A patch of exposed β-strands sets a binder a mixed chemical problem: oily and aromatic side chains lie among charged ones, and covering the first kind risks stripping water from the second. Such a patch, bordered by loops and a helix, is the site here. The target is the protein-export chaperone SecB from the PVC group of bacteria, and the binder is an antibody Fv. All structures and binding effects below come from computation, not from measurement.

Target sequence: MKRSPLQLENYFITALNVTANRDYNPQQGGELKDEGLEIEPYFTPKADSPRSWQVILHIQLQSASGRNVPYYFMVEIVGFFTVSESYPDDKIEWLVRTNATSVLYSTAREILRNTMAQGPFSPLLLPTASFYLPETFKMLEKNEEKG

Starting design: VH: QVQLQESGPGLVKPSETLSLTCTVSGGFTSTLTKISGWIRQPPGKGLEWIGSIDDSGSTNYNPSLKSRVTISVDTSKNQFSLKMNSMTAADTAVYYCARDEGRWLWPDDDHKDYQFHYWGQGTLVTVSS VL: QSALTQPPSVSGAPGQRVAISCTGSSANIGAGNFVHWYQQLPRTAPKLLIYGNKYRPSGVPDRFSGSQSGTSASLVITGLQPEDEADYFCQSWDDDDDAVVFGTGTKVTVL

Backbone model:
Amino acid sequence: MKRSPLQLENYFITALNVTANRDYNPQQGGELKDEGLEIEPYFTPKADSPRSWQVILHIQLQSASGRNVPYYFMVEIVGFFTVSESYPDDKIEWLVRTNATSVLYSTAREILRNTMAQGPFSPLLLPTASFYLPETFKMLEKNEEKG
Amino acid sequence: QVQLQESGPGLVKPSETLSLTCTVSGGFTSTLTKISGWIRQPPGKGLEWIGSIDDSGSTNYNPSLKSRVTISVDTSKNQFSLKMNSMTAADTAVYYCARDEGRWLWPDDDHKDYQFHYWGQGTLVTVSS
Amino acid sequence: QSALTQPPSVSGAPGQRVAISCTGSSANIGAGNFVHWYQQLPRTAPKLLIYGNKYRPSGVPDRFSGSQSGTSASLVITGLQPEDEADYFCQSWDDDDDAVVFGTGTKVTVL
């Protein structure tokens, strides 16, 4: 195994909410569909340290969606990443936008799953996601002009 | 998706006070401190930053306008406001509200950085008798 | 109070390269503060085009690129398109004024 050119130096959850859906009908599904699941990342380089990045990921499924799922939820996760000095300068942003988002998404998936495991219904699992081509992967993210 | 909308009068008399409100809708619940700003553009001219406020109420103002500008925030209503005293014809402009998504603090980095990710559509304010 | 200096206008034919300079001082760009760029299409609000000197938000074509050196920044448009005809503004933070500072603006004309 080799170390990735993108390293997660630290992360933390700044907001976490999980609410059981008392009207959940297990006979009629519970599969999380892309519609209603909202995911929004933000990427900020550090001044004078262009290989240091802060990435913030918002993930939510609101009760207003009306979906037959066992839980509604929200999580805000912040990650601090560094990019190896040997990685090409012109590809740093691509690496961060694709790989850092995936790292935080996978981390948030397990945090949400563990939190739901304390609840009355089986945990809802976030789908596997790709962040490489936003227009190709529209079902997870729907904002063309987000930075 | 975050949306911003300016509201307020389009006409103000000389020497009177302009009062504008920006309503923020959509987006995610966040514990990050967001930066909300006011920028104006006289017809056919460039952008001038008026000032900004964070969710805690901490403000920064354009030094040339500071003596007559007050910006406030009401996080319970998702609104922030501009008051500008002693309006003159030179203050005729399109007024924009704008929003920086916010970020967490970097240890040992004191650089200020405002990135206006979202803008309202703008409202023309004319100062005329 | 202070402004970043930009040329009032630049022009190019479709497919050509244009560059827009943004000249600041040691108190803003030269202090290591980021430069951001906004595109303003006619009768619309500004839109963030480049942030952190050189990074593109989602949806911004790769024909737009930014750079910074010393007290100056540059926005480059390659493969100029008719829809690129707009006003462009740079923006930074001024440490001396404790304020946001915008550039004077550049009108890009596509011939």
């Amino acid at each position: 195994m080799k170390r990735s050119p993108l390293q997660l130096e630290n992360y933390f959850i700044t907001a976490l909410n999980v609410t059981a859906n008392r009207d959940y009908n297990p006979q009629q599904g519970g599969e999380l569909k892309d519609e209603g699941l909202e995911i929004e990342p933000y990427f900020t380089p550090k001044a004078d340290s262009p290989r240091s990045w802060q990435v913030i990921l918002h993930i939510q499924l609101q009760s207003a969606s009306g979906r037959n799922v066992p839980y509604y939820f929200m999580v805000e996760i912040v990650g601090f990443f560094t990019v190896s000095e040997s990685y090409p300068d012109d590809k740093i942003e691509w690496l961060v936008r694709t790989n850092a988002t995936s790292v935080l998404y996978s981390t948030a998936r397990e945090i949400l799953r563990n939190t739901m495991a304390q609840g009355p219904f089986s945990p809802l699992l976030l789908p596997t996601a790709s962040f490489y081509l936003p227009e190709t992967f529209k079902m997870l993210e729907k904002n063309e002009e987000k930075g | 998706q975050v949306q911003l909308q300016e509201s307020g009068p389009g006409l103000v008399k000389p020497s009177e006070t302009l009062s504008l409100t920006c309503t923020v809708s959509g987006g995610f619940t966040s514990t990050l401190t967001k930066i909300s700003g006011w920028i104006r553009q006289p017809p056919g001219k460039g952008l001038e930053w008026i000032g900004s406020i964070d969710d805690s109420g901490s403000t920064n103002y354009n030094p040339s306008l500071k003596s007559r500008v007050t910006i406030s925030v009401d996080t319970s209503k998702n609104q922030f406001s501009l008051k500008m005293n002693s309006m003159t014809a030179a203050d005729t402009a399109v007024y924009y509200c704008a929003r920086d998504e916010g970020r967490w603090l970097w240890p040992d980095d004191d650089h200020k950085d405002y990135q206006f990710h979202y803008w309202g559509q703008g409202t023309l304010v004319t100062v005329s008798s | 109070q202070s402004a970043l200096t930009q040329p009032p206008s630049v022009s190019g034919a479709p497919g050509q390269r244009v560059a827009i300079s943004c000249t600041g001082s040691s108190a803003n760009i030269g202090a290591g503060n980021f430069v951001h760029w906004y595109q303003q299409l006619p009768r619309t609000a500004p839109k963030l085009l480049i942030y952190g000197n050189k990074y593109r938000p989602s949806g911004v074509p790769d024909r737009f690129s930014g750079s910074q050196s010393g007290t100056s920044a540059s926005l480059v448009i390659t493969g100029l398109q008719p829809e690129d005809e707009a006003d462009y503004f740079c923006q930074s933070w001024d440490d001396d004024d404790d304020a946001v500072v915008f550039g004077t603006g550049t009108k890009v004309t596509v011939l």

Binder residues carry the label VH or VL, and unlabelled residues belong to SecB. Numbering runs sequentially along each chain rather than following an antibody scheme. Each round makes a mutation in the current lead, the best design so far, and is judged against it.

## Round 1: VH E101I

Does VH E101I favour binding or disfavour it? It favours it, the prediction says. This CDR-H3 position lies against SecB's Y42 both before and after the mutation. An aromatic ring is probably better served by isoleucine's hydrocarbon than by a carboxylate that prefers water. Although VH Y118 loses its hydrogen bond to E40, the mutant becomes the current lead.

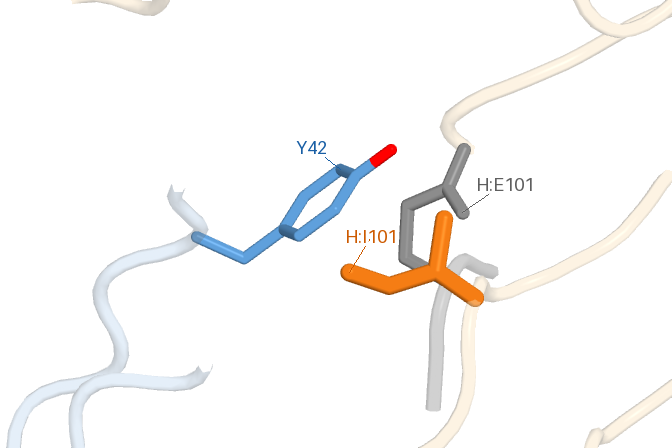
VH E101I beside target Y42, with the old side chain in gray, the new one in orange and the target's residues in blue. The close-ups each come from a single predicted structure, whose polar contacts are dashed; the description keeps to bonds found in a majority of the models.

## Round 2: VH G102R

What verdict would you give VH G102R? Unfavourable: predicted binding goes down. The CDR-H3 glycine only grazes I56, whereas arginine reaches T44. VH Y118 gains contact with Y42, but VH L32 leaves E76 and VH W106 leaves P45. The long, charged side chain may disturb its neighbours more than its own contact repays. The glycine stays.

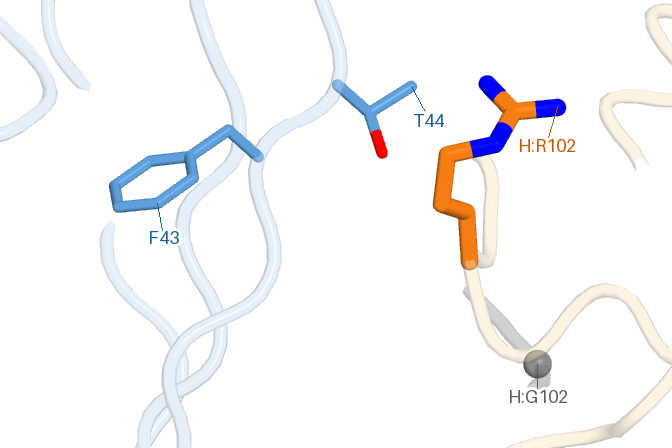
VH G102R with target F43 and T44.

## Round 3: VL G32V

What is the binding verdict on VL G32V? Unfavourable, with weaker binding expected. This CDR-L1 glycine brushes A47 and D48, while valine finds no lasting partner on SecB. VH H111 also loses its hydrogen bond to D48, and VH W106 its contact with P45. Glycine may allow a loop shape that branched valine resists, and the current lead keeps it.

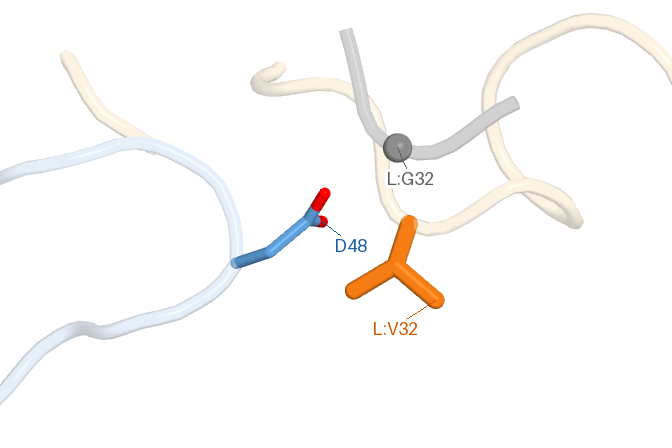
VL G32V near target D48.

## Round 4: VH G102D

Is VH G102D bad news for binding? No, it is neutral news in the model. Where glycine just skims I56, aspartate rests against Y42 and H58 and hydrogen-bonds to the histidine. Elsewhere, VL K54 gains a salt bridge to D89, and VH W106 leaves P45. The new carboxylate also sits close to negatively charged E76, and repulsion may cancel the gains. The position can evidently hold a side chain, but the current lead is unchanged.

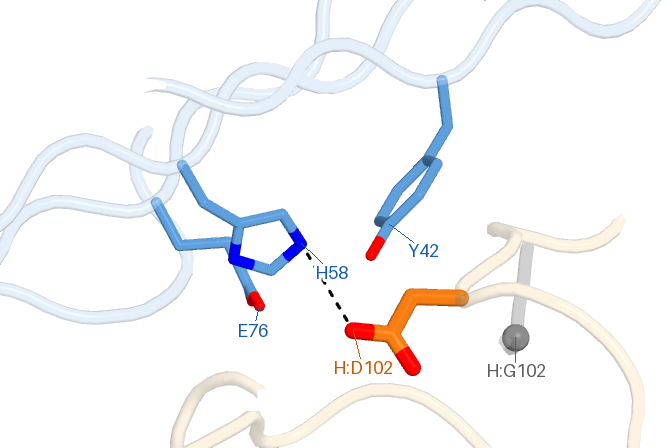
VH G102D with target Y42, H58 and E76.

## Round 5: VL Y55F

Does VL Y55F help binding or hinder it? It is predicted to hinder it. Phenylalanine at this CDR-L2 position meets P45, W53 and E93, just as tyrosine does. The losses lie elsewhere: VH T31's hydrogen bond to the T14 backbone, VL R56's backbone hydrogen bond to R97, and VH W106's contact with P45. Tyrosine's hydroxyl may suit this partly polar spot, though the contacts show no direct role for it. Tyrosine is retained.

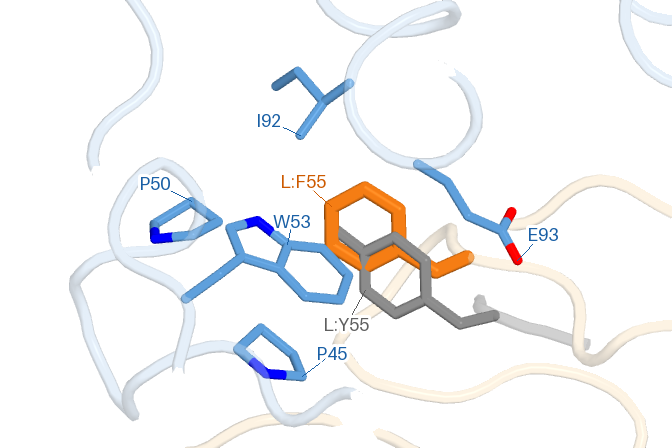
VL Y55F with target P45, P50, W53, I92 and E93.

## Round 6: VH F28T

How would you judge VH F28T? Very unfavourable: predicted binding falls sharply. The CDR-H1 phenylalanine lies across E38, E40, H58 and Q60. With threonine, the model cannot place the antibody reliably, so there are no new contacts to interpret. A broad ring can cover even polar side chains along their carbon atoms, and threonine is presumably too small to replace it. The ring stays.

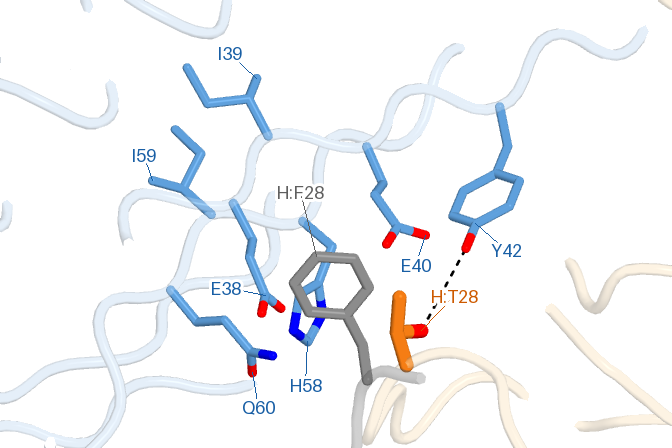
VH F28T with target E38, I39, E40, Y42, H58, I59 and Q60.

## Round 7: VH W104L

What is the verdict on VH W104L? Favourable, with stronger binding predicted. The CDR-H3 tryptophan contacts F12, T14 and F80. Leucine contacts F12, V78 and F80, and keeps the backbone hydrogen bond to Q54. New packing also appears between VH F28 and V75, VH L32 and T14, and VL Y51 and F43. Leucine seems to fit this oily patch better and let the surrounding loops settle.

VH W106 leaves P45 here too, so that loss is a poor explanation for the earlier setbacks. The current lead is now VH E101I/W104L.

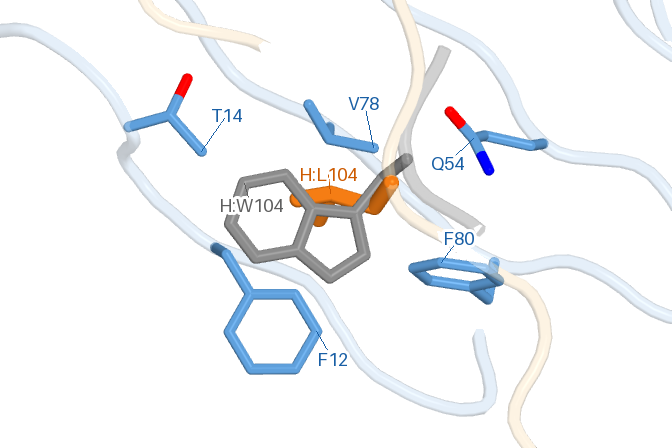
VH W104L with target F12, T14, Q54, V78 and F80.

## Round 8: VL Y55M

Is VL Y55M bad news? Yes, modelled binding suffers. Methionine keeps tyrosine's contacts with W53 and E93 and adds F43 and R97, but gives up P45. The framework residue VL Y51 also loses its hydrogen bond to R97. A flexible chain may be a poor substitute for a flat ring against proline and tryptophan, although the phenylalanine result shows that a ring alone is not enough. The mutation is dropped.

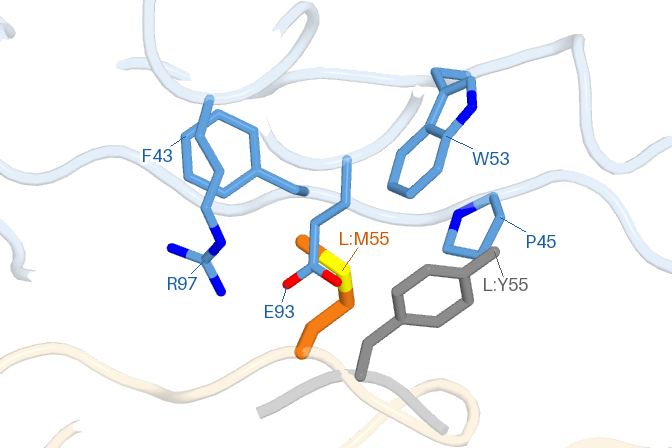
VL Y55M with target F43, P45, W53, E93 and R97.

## Round 9: VL Y55R

Does VL Y55R favour binding or disfavour it? It strongly disfavours it, by prediction. Tyrosine's seat against P45, W53 and E93 gives way to a complex with no trustworthy arrangement. Arginine could in principle pair with E93, but it would also bring positive charge near R97 and remove the ring. The contacts cannot tell us which matters, and tyrosine remains.

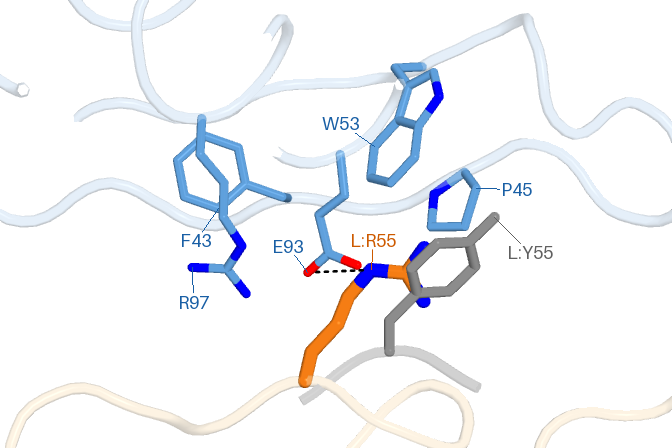
VL Y55R with target F43, P45, W53, E93 and R97.

## Round 10: VH D108S

What verdict would you give VH D108S? Unfavourable: computed binding drops. The CDR-H3 aspartate forms a salt bridge with K46, while the shorter, uncharged serine holds no consistent contact. VH D109 also leaves K46, and VH H111 loses both its packing on A47 and its hydrogen bond to D48. The charge pair probably tethers this whole stretch to SecB's loop, and it is kept.

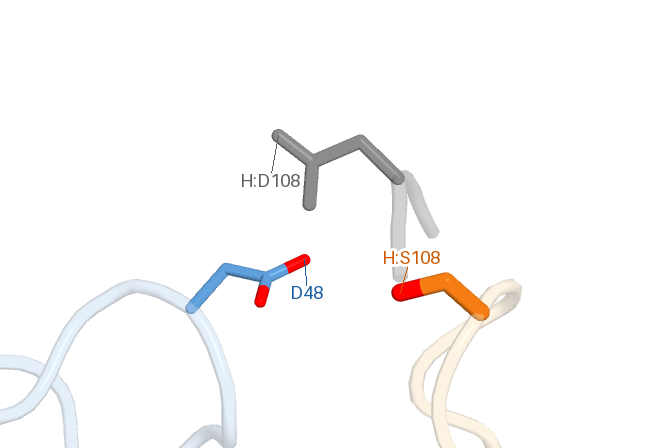
VH D108S near target D48, with the old binder laid onto the new pose.

## Round 11: VH L105P

What is the binding verdict on VH L105P? Favourable: the model expects stronger binding. Leucine here has no stable contact with SecB, and proline only grazes F80, so contacts hardly explain the gain. Proline restricts the backbone and may steady CDR-H3 between VH L104 and VH W106, which both press on the target. The current lead becomes VH E101I/W104L/L105P.

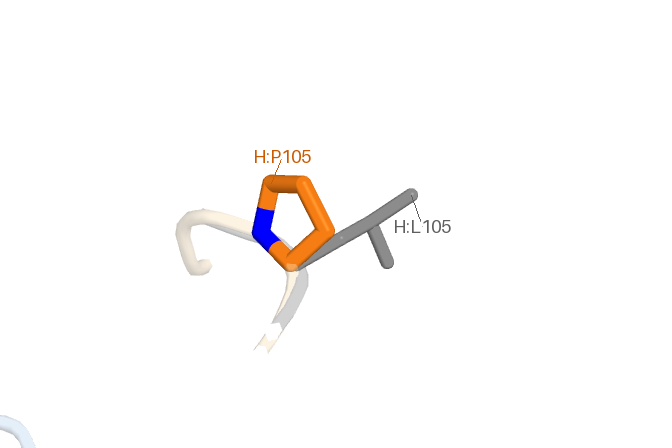
VH L105P, with no target residue close enough to be drawn.

## Round 12: VH H117Y

Is VH H117Y bad news for binding? No, predicted binding holds about level. Histidine at this CDR-H3 position makes no regular contact, and tyrosine merely brushes Y42. So glancing a touch probably buries too little surface to matter. The mutation is not carried forward.

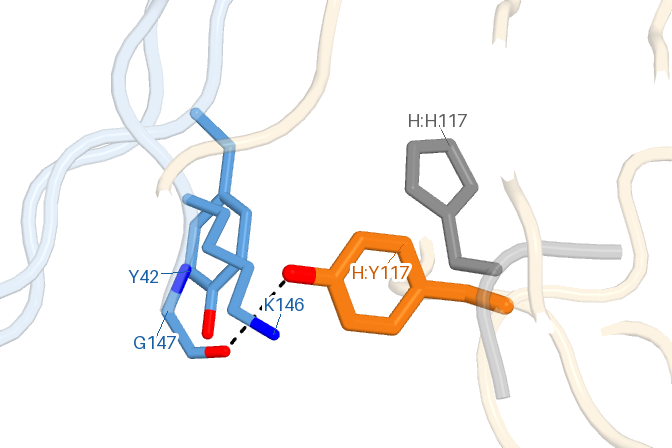
VH H117Y with target Y42, K146 and G147.

## Round 13: VL K54Y

Does VL K54Y help binding or hinder it? Neither, the model suggests. The CDR-L2 lysine has no settled partner in the current lead, whereas tyrosine leans on L140, and VH R103 gains contact with T44. A ring against leucine is reasonable chemistry, but at the rim of the site it seems to add little. Lysine stays.

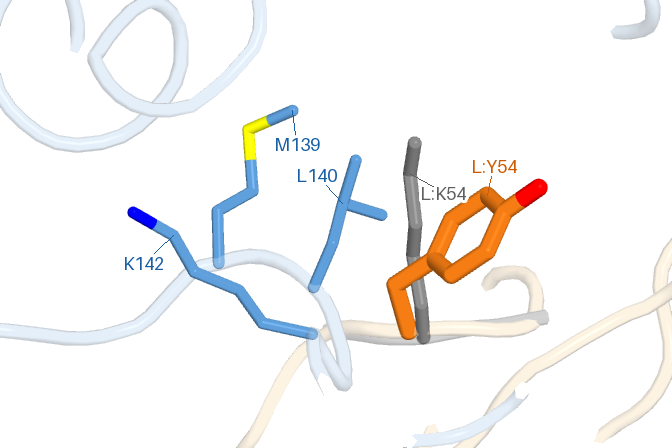
VL K54Y with target M139, L140 and K142.

## Round 14: VH T29I

How would you judge VH T29I? Neutral: predicted binding is essentially flat. Threonine and isoleucine both make only faint contact with M74 from CDR-H1. Extra hydrophobicity presumably earns little when the side chain is hardly engaged. The current lead stands.

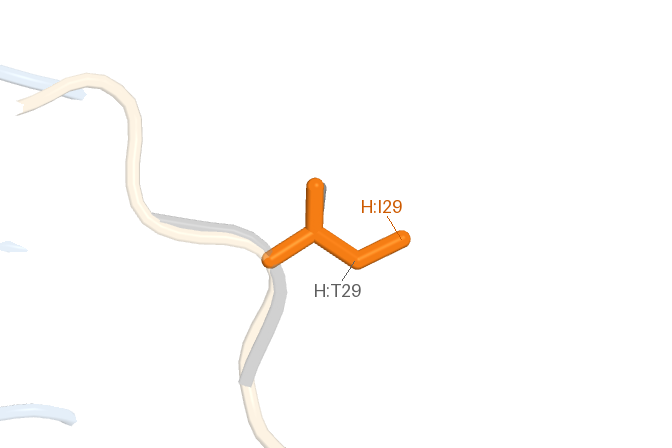
VH T29I, with no target residue near enough to be shown.

## Round 15: VH L104Y

What is the verdict on VH L104Y? Very unfavourable, with far weaker binding predicted. Tyrosine keeps leucine's contacts with F12 and F80 and the backbone hydrogen bond to Q54, but loses T14 and V78. VH F28 shifts from M74, V75 and E76 to E38 and E40, and VH R103 picks up T44.

Like tryptophan before it, tyrosine misses V78, so shape may matter more than aromatic character here. Its hydroxyl may also be awkward in an oily patch. Leucine is retained.

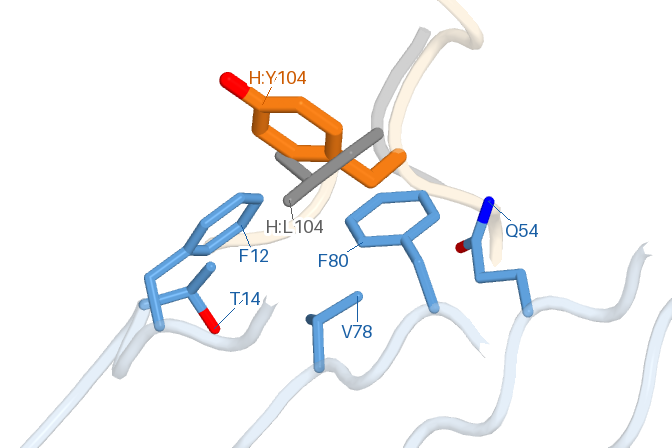
VH L104Y with target F12, T14, Q54, V78 and F80.

## The resulting design

The best design overall is VH E101I/W104L/L105P, with VL unchanged. It is predicted to bind far better than the starting design, and its interface is modelled with confidence.

Final design: VH: QVQLQESGPGLVKPSETLSLTCTVSGGFTSTLTKISGWIRQPPGKGLEWIGSIDDSGSTNYNPSLKSRVTISVDTSKNQFSLKMNSMTAADTAVYYCARDIGRLPWPDDDHKDYQFHYWGQGTLVTVSS VL: QSALTQPPSVSGAPGQRVAISCTGSSANIGAGNFVHWYQQLPRTAPKLLIYGNKYRPSGVPDRFSGSQSGTSASLVITGLQPEDEADYFCQSWDDDDDAVVFGTGTKVTVL

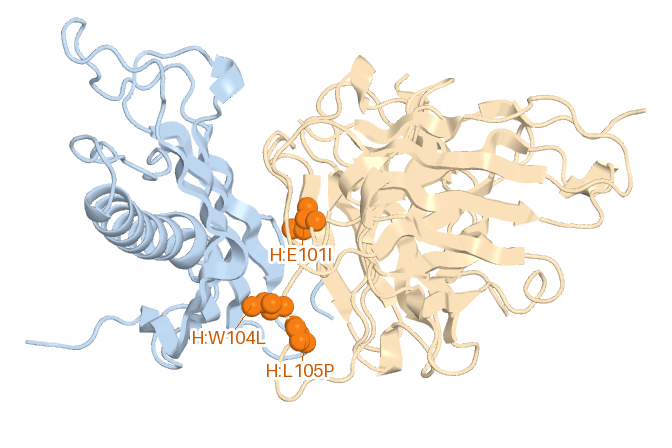
The whole final complex, with the target in pale blue, the binder in pale orange and the side chains that differ from the start as orange spheres.

## What SecB wants from a binder

On the strands, the predictions favour well-fitted nonpolar side chains: isoleucine at VH 101 against Y42, leucine at VH 104 against F12, T14, V78 and F80, and phenylalanine at VH 28 across H58, Q60 and M74 to E76. Proline is preferred at VH 105, perhaps for loop shape. Around the strands, they favour aspartate at VH 108 to pair with K46, and tyrosine at VL 55 against P45, W53 and E93.

Other modelled contacts go untested by mutation. VH S30 and VH T31 hydrogen-bond to E76, VH L32 covers I56 and V78, VH W106 spans K46, S52 to Q54 and F80, VL F34 lies along P45 to A47, and VL Y51 bonds to F43 and R97.

The predictions argue against shrinking VH F28 to threonine, putting an aromatic ring at VH 104, removing the charge at VH 108, or replacing VL Y55, even with phenylalanine. They also disfavour arginine at VH 102 and valine at VL 32, where glycine serves better. The larger or oilier side chains tried at VH 29, VH 117 and VL 54 bring no clear predicted gain.